The target is a DUF6985 domain-containing protein, and the sequence here may be just one domain of it. Its binding site spans strands and loops where many acidic side chains surround a few aromatic and aliphatic ones.

Target sequence: MMEFPLLGTLSHDADYDWLVSAPVAVPALDGLECEFLLEGYADDAHPEEFHEAVRRFLKAGPDMLRAAQQHIYYYYLDCARLAKSEKRDCPDIQHAAQLWDHLEFGAEILVRRRTNAEQGVYLVLECDCDWNEEDGLQIVFREGTHVSRVSAFDDFLSNQEVYGLAELDGIVYQSPG

Starting design, a 76-residue minibinder: MNFKEDVQEILDRHFSNPNVRAIREHFLEKARPDMTLDELAEHMRERFGGKSEAFRRMLYLLRSKLDRRRKRRERQ

This is the structural model for those sequences.
């Protein structure tokens, strides 16, 4: 019924009441086929912003994920430090570039806006990661390809939302301690 | 640890703010030790189904976190 550029026909998930695409190959994820989960799209006043964000994401090359690499490594380092202090095992990742061997991309991309501030469209890529099996990893892309947040998977798109501090809106990874 | 205890820990950790208190409390009221997330979601939809974006996001996060806990336990 509802068509979405580059994603095709969207179906309605009755259990969660959101719109879902068929799996679509994502070049930046080495061709991984992902379902796109559209929250708020059907009634959005500016649906073209969803279209543009998804288009940019689907056309992105490897530089998009490379921009996240150092931030993900900072997240890993904090988790490793905590694991050491709690005497728990944690992978030994010696160089940031090696971190990619220690995570697995999720096959669902959540597409939505922030609830309490800037109205841009974000994409959320959730990953499993070896250094925090409980909370995982999310990589948040502002308006398509701009890596805007790296964190444990949670319900927030910006560190400003988490901490209530405007100066953190531009910070990709914020150490919790 | 049982299903209800998992739900409680996840919600307490990620959804402790007052804006979602009614939803969080209803999740915990309906959750049982021997329940699945699909069963819990059915109970929750009577009150929150359809138009609560917060409910949908909480349910999605619960699914993700519970799935990770299950995978970790199966590996052990």
């Amino acid at each position: 019924m509802m068509e979405f550029p580059l994603l095709g026909t969207l179906s309605h998930d009755a259990d969660y009441d959101w719109l879902v695409s068929a799996p679509v190959a994502v070049p930046a994820l080495d061709g991984l086929e992902c379902e796109f989960l559209l929250e708020g799209y059907a009634d959005d006043a500016h649906p073209e912003e969803f279209h543009e964000a998804v288009r940019r994401f689907l056309k992105a090359g490897p530089d998009m994920l490379r921009a996240a690499q150092q931030h993900i490594y900072y997240y890993y380092l904090d988790c490793a430090r905590l694991a050491k202090s709690e005497k728990r095992d944690c992978p030994d990742i010696q160089h940031a570039a090696q971190l990619w061997d220690h995570l697995e991309f999720g096959a669902e991309i959540l597409v939505r806006r922030r609830t309490n501030a800037e109205q841009g469209v974000y994409l959320v890529l959730e990953c499993d990661c070896d250094w925090n099996e409980e909370d995982g990893l999310q990589i948040v892309f502002r308006e398509g390809t701009h890596v805007s947040r790296v964190s444990a998977f949670d319900d927030f798109l910006s560190n400003q939302e988490v901490y209530g501090l405007a100066e953190l809106d531009g910070i990709v990874y914020q150490s919790p301690g | 640890m049982n299903f209800k205890e998992d739900v409680q820990e996840i919600l307490d950790r990620h959804f402790s703010n007052p804006n979602v208190r009614a939803i969080r409390e209803h999740f915990l009221e309906k959750a049982r030790p021997d329940m699945t997330l699909d069963e819990l979601a059915e109970h929750m939809r009577e009150r929150f189904g359809g138009k609560s974006e917060a409910f949908r996001r909480m349910l999605y996060l619960l699914r993700s976190k519970l799935d990770r806990r299950r995978k970790r336990r199966e590996r052990q």

All structures and binding outcomes here come from computation, and none is measured. Each trial makes one or more substitutions in the incumbent, the best binder so far, whose helix 4 supplies most of the starting contacts.

## Trial 1: R72→K

Could R72→K, in helix 4, give the binder a tighter predicted hold on the target?

Result: No, the predicted hold stays similar. R72 rests against target E133 and forms a salt bridge with target E134, while the shorter lysine only grazes E133. That bridge appears dispensable, but with nothing gained, R72 stays.

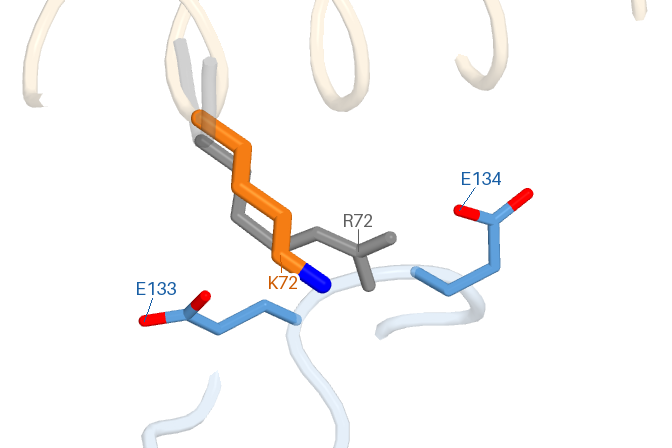
R72→K beside target E133 and E134, with the old side chain gray, the new one orange and target residues blue. Dashes in these pictures mark polar contacts in a single prediction; a bond that most other predictions lack is treated as absent in the text.

## Trial 2: Y60→E

Where does Y60→E, in helix 4, land relative to the incumbent?

Result: Below it in predicted binding. Y60 lies against target W18, L37 and F153. Glutamate keeps the two aromatic contacts but loses L37 and brings a negative charge near target E126. Reduced packing and repulsion probably both contribute. Y60 stays.

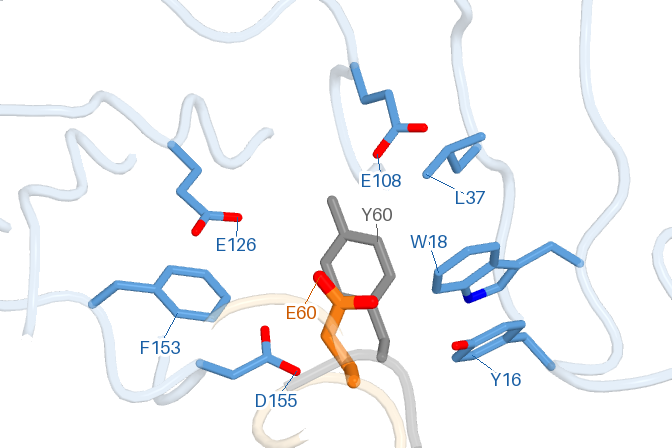
Y60→E among target W18, L37, E126 and F153.

## Trial 3: E53→M

Is there any predicted binding penalty from E53→M, early in helix 4?

Result: Yes, a penalty. E53 sits near the like-charged target E39, whereas methionine packs against target E39 and G40. This local change does not explain the decline, though the loss of binder K65's salt bridge to target D135 may matter. E53 stays.

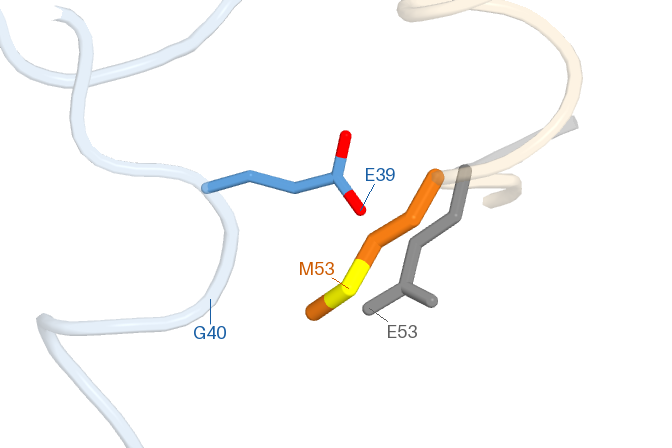
E53→M beside target E39 and G40.

## Trial 4: R63→F

Could R63→F, midway along helix 4, tighten the modelled hold?

Result: No, the modelled hold is looser. Phenylalanine trades arginine's salt bridge to target E108 for packing against target Y16, and binder K71 loses its bridge to target D128. The nonpolar contact apparently cannot repay the polar losses, so R63 stays.

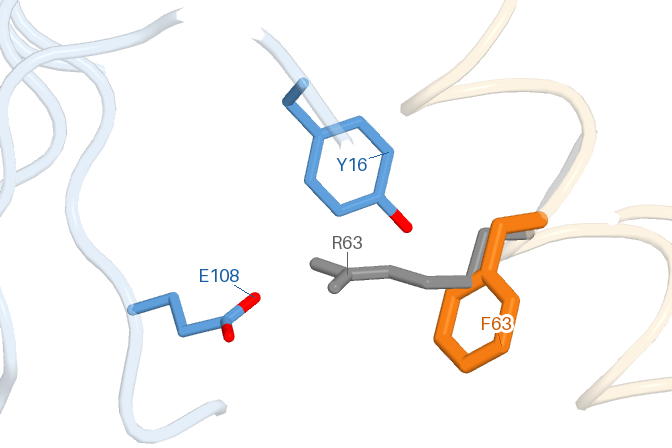
R63→F with target Y16 and E108.

## Trial 5: K65→F

Where does K65→F, in helix 4, stand against the incumbent?

Result: Above it in predicted binding. Lysine forms a salt bridge with target D135 and hydrogen bonds to the backbones of target D135 and F153. Phenylalanine instead packs against both residues, and binder H14 gains a hydrogen bond to D135. A broad ring seems to suit this surface despite the nearby acid. K65→F is carried forward.

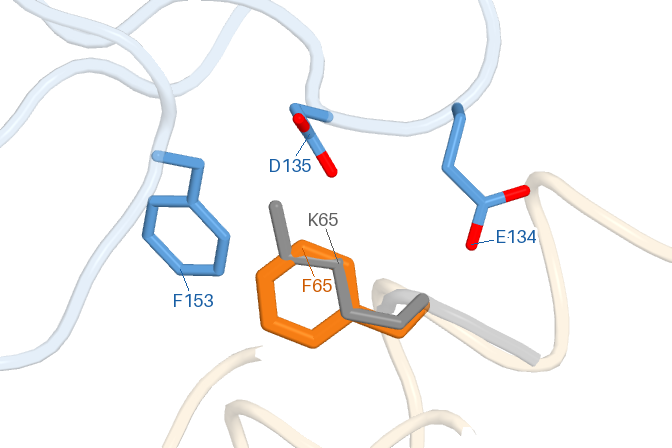
K65→F beside target E134, D135 and F153.

## Trial 6: R68→Y

Does R68→Y, in helix 4, carry a predicted binding penalty?

Result: Yes, a large one. R68 forms salt bridges with both target E126 and D128. Tyrosine contacts target D128, G136 and F153 and hydrogen-bonds to the backbone of target C127, but a neutral ring cannot balance two acids, which likely explains the drop. R68 stays.

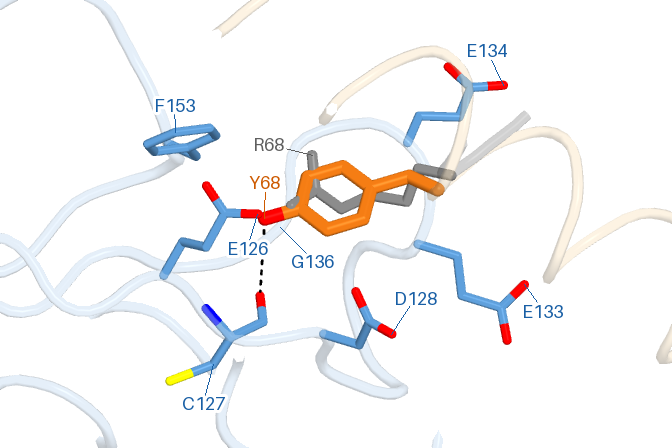
R68→Y among target E126, C127, D128, G136 and F153.

## Trial 7: R63→L

Could R63→L give the binder a firmer predicted grip?

Result: No, the predicted grip is far looser. In this incumbent, R63 both touches target Y16 and pairs with target E108. Leucine keeps only the Y16 contact, suggesting that arginine's polar tip supplies something hydrocarbon alone cannot. R63 stays.

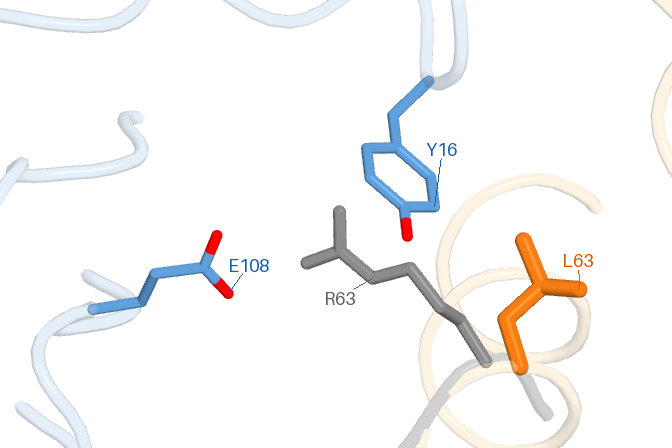
R63→L near target Y16 and E108.

## Trial 8: R69→F

Where does R69→F, in helix 4, land relative to the incumbent?

Result: Far below it in computed binding. Both side chains lie against target E134, but only arginine forms a salt bridge. Binder E9 also ends up near that acid, so uncompensated negative charge is a plausible cause. R69 stays.

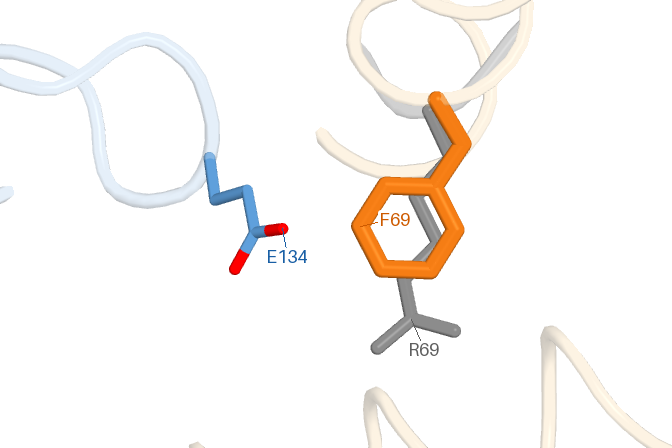
R69→F beside target E134.

## Trial 9: Y60→Q/R63→L

Is any binding penalty predicted for Y60→Q/R63→L?

Result: Yes, a large one, though the variant cannot be placed reliably on the target and its contacts are unknown. It lacks the ring that meets target W18, L37 and F153 and the charge that pairs with target E108. R63→L is already costly alone, so the share due to Y60→Q is unclear. Neither is kept.

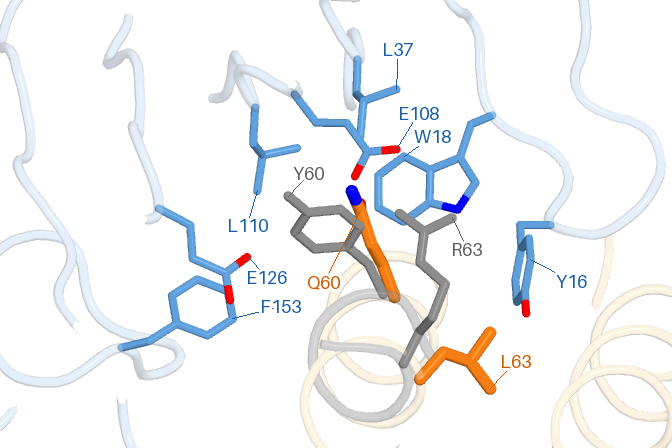
Y60→Q/R63→L laid onto the earlier design's pose, near target Y16, W18, E108 and F153.

## Trial 10: R63→W

Could R63→W strengthen the modelled hold?

Result: No, the modelled hold is much weaker. Tryptophan gives up the salt bridge to target E108 and, for all its size, only brushes target Y16. Like phenylalanine and leucine, it seems too hydrophobic to replace arginine beside this acid. R63 stays.

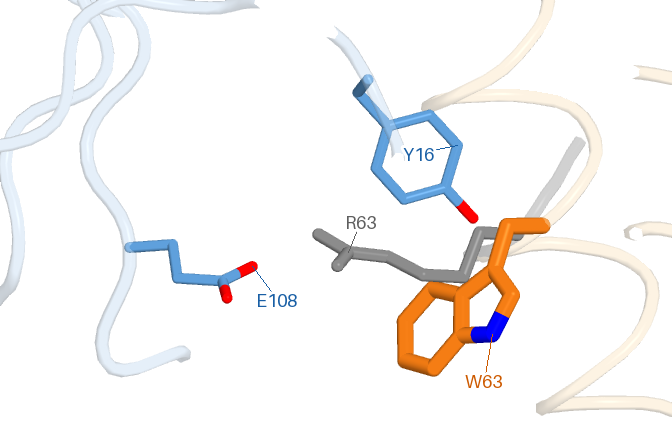
R63→W with target Y16 and E108.

## Trial 11: F65→L

Where does F65→L rank against the incumbent?

Result: Below it in predicted binding. Leucine touches target D135 and F153 just as phenylalanine does, so the local partners do not explain the difference. The ring may cover them better, or the loss of binder K71's bridge to target D128 may count. F65 stays.

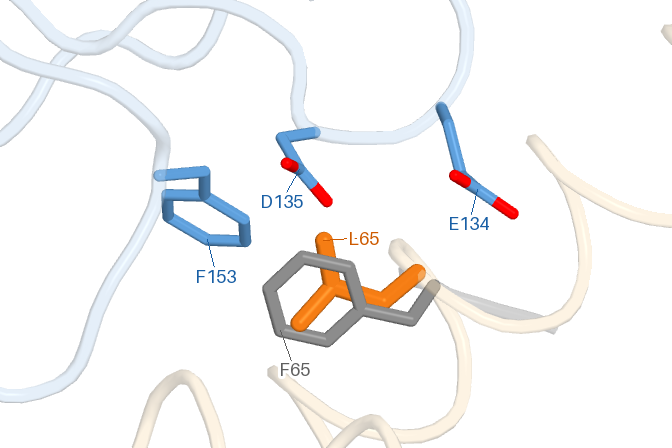
F65→L beside target E134, D135 and F153.

## Trial 12: Y60→K/F65→D

Is there a predicted binding penalty from Y60→K/F65→D?

Result: None, and no bonus either. K60 loses tyrosine's contacts with target L37 and F153, but lies along target Y16 and W18 and bridges to target E39 and D155, despite nearing target R112. D65 replaces ring packing with a negative charge beside target E134 and D135. A gain at 60 may offset a loss at 65, but neither substitution is tested alone. The incumbent stands.

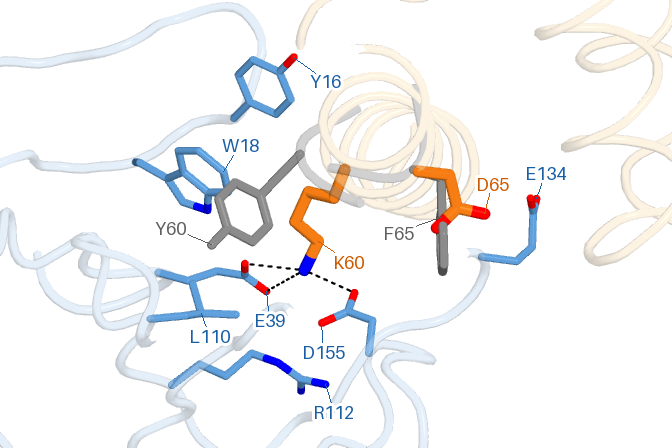
Y60→K/F65→D among target Y16, W18, E39, R112, E134 and D155.

## Trial 13: F15→K

Could F15→K, in the loop after helix 1, tighten the predicted hold?

Result: Yes, the predicted hold is tighter. F15 only skims target D155, and lysine has no lasting target contact, so direct contacts do not explain the gain. The effect may be indirect: binder R13 gains a salt bridge to target E134, binder P18 meets target F156, and binder Y60 reaches target L110. F15→K is carried forward.

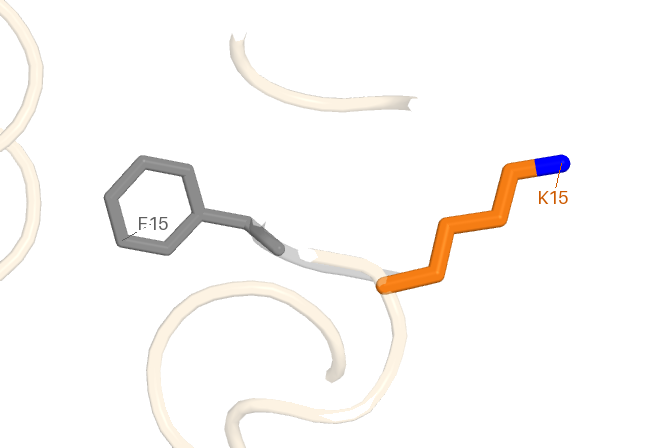
F15→K with the old binder laid onto the new pose and no target residue close enough to draw.

## Trial 14: H26→L/D67→R

Where does H26→L/D67→R, in helices 2 and 4, land relative to the incumbent?

Result: Above it in predicted binding. D67 has no steady partner on the target, whereas arginine forms a salt bridge with target D128. Position 26 makes no lasting target contact in either form. Binder K51 and K71 also gain bridges to target D43 and E104, respectively. Reversing a charge near acids is a plausible explanation, but H26→L could contribute through the binder's fold. Both are carried forward.

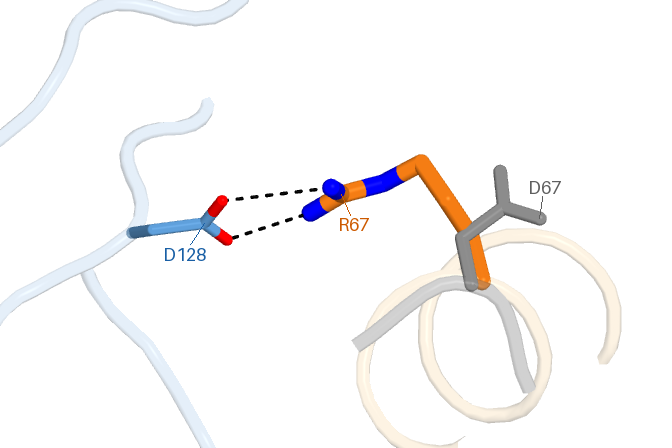
D67→R beside target D128.

## Trial 15: R63→H/R75→M

Does R63→H/R75→M, both in helix 4, bring a computed binding penalty?

Result: No penalty, and no bonus. Histidine loses the bridge to target E108 but packs against target Y16 and hydrogen-bonds to it. Methionine drops R75's bridge to target E133 and finds no steady replacement. Neither bridge is essential in this pairing, and histidine's polar contact may be what the hydrophobic replacements at 63 lack. The incumbent stands.

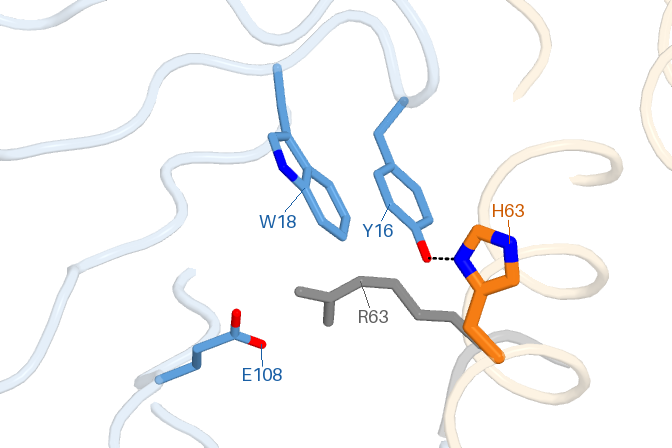
R63→H among target Y16, W18 and E108.

## Trial 16: F65→K

Could F65→K, restoring the starting residue, tighten the modelled hold?

Result: No, the modelled hold is far looser. F65 now lies across target E134, D135 and F153, while lysine offers only a salt bridge to D135. As in trial 5, ring packing appears more valuable here than a charge pair. F65 stays.

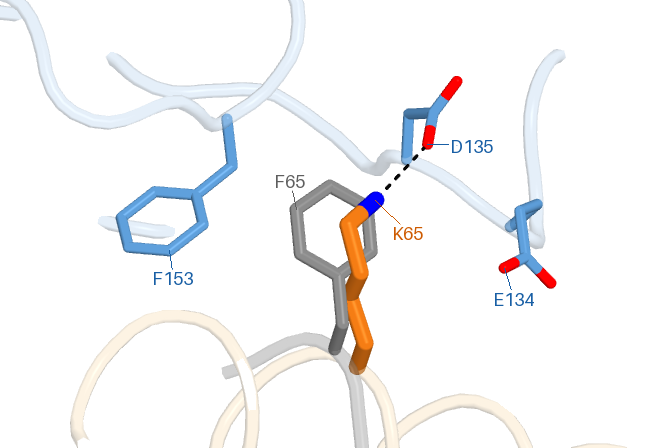
F65→K near target E134, D135 and F153.

## Trial 17: R68→E

Where does R68→E stand against the incumbent?

Result: Far below it in predicted binding. R68 now bridges to target E126, hydrogen-bonds to the backbone of target E134 and rests against target D135 and F153. Glutamate loses these contacts and sits near target D128, which also loses its bridge to binder R67. Together with R68→Y, this suggests a need for positive charge. R68 stays.

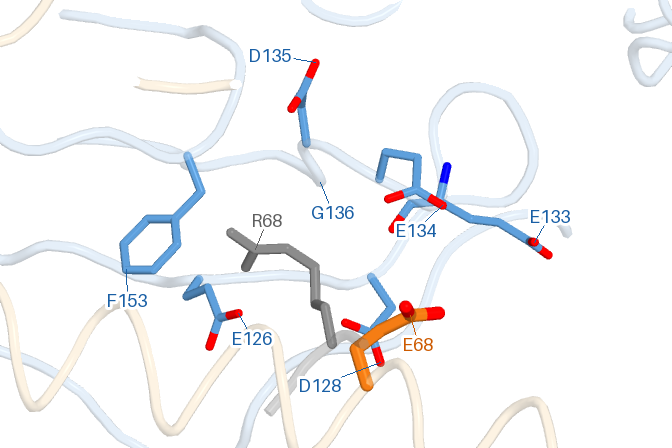
R68→E among target E126, D128, E134, D135 and F153.

## Trial 18: G50→L/F65→T

Is any binding penalty expected from G50→L/F65→T?

Result: None, and no bonus either. In the loop before helix 4, leucine packs against target D17, which glycine hardly reaches. Threonine gives up F65's broad contact and only grazes target E134. The new loop packing and a bridge from binder R56 to target D17 may compensate, though the two substitutions cannot be separated. Neither is kept.

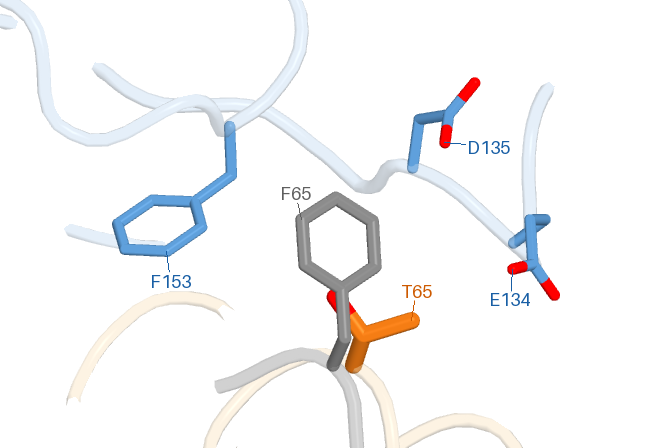
F65→T beside target E134, D135 and F153.

## What the predictions favor

The best design overall comes from trial 14 and carries F15→K/H26→L/K65→F/D67→R. Its predicted binding is far better than the start's, and its interface is modelled with confidence.

Final sequence: MNFKEDVQEILDRHKSNPNVRAIRELFLEKARPDMTLDELAEHMRERFGGKSEAFRRMLYLLRSFLRRRRKRRERQ

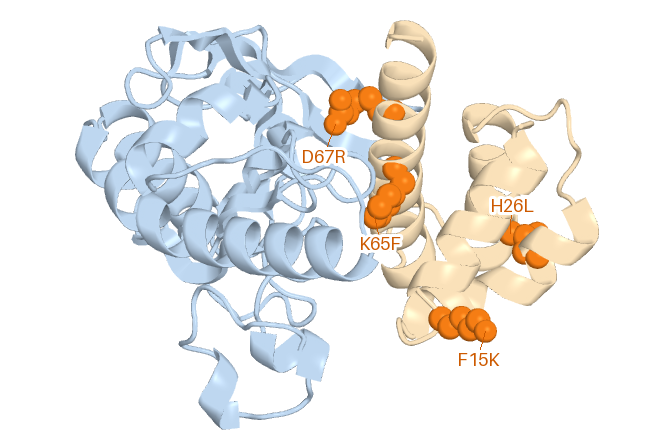
The whole final complex, with the target pale blue, the binder pale orange and the side chains that differ from the start as orange spheres.

The predictions favor a positively charged helix with two aromatic anchors. Binder Y60 covers target W18, L110 and F153 and hydrogen-bonds to target E126, while binder F65 lies across target E134, D135 and F153. Designs lacking either ring keep pace only when a second substitution accompanies the change.

Around these anchors, the predictions favor arginine at binder 68 and 69, facing target E126 and E134, and a polar partner at 63 for target E108 or Y16. Binder R67 is favored together with L26, and lysine is preferred to phenylalanine at 15. The salt bridges at 72 and 75, near the helix end, appear less important.

The binder substitutions to avoid are acids at 60 or 68, tyrosine at 68, hydrophobic side chains at 63, phenylalanine at 69, methionine at 53, and a lone change to leucine or lysine at 65. Even on this acidic target, the predicted value of a positive charge depends on where it sits.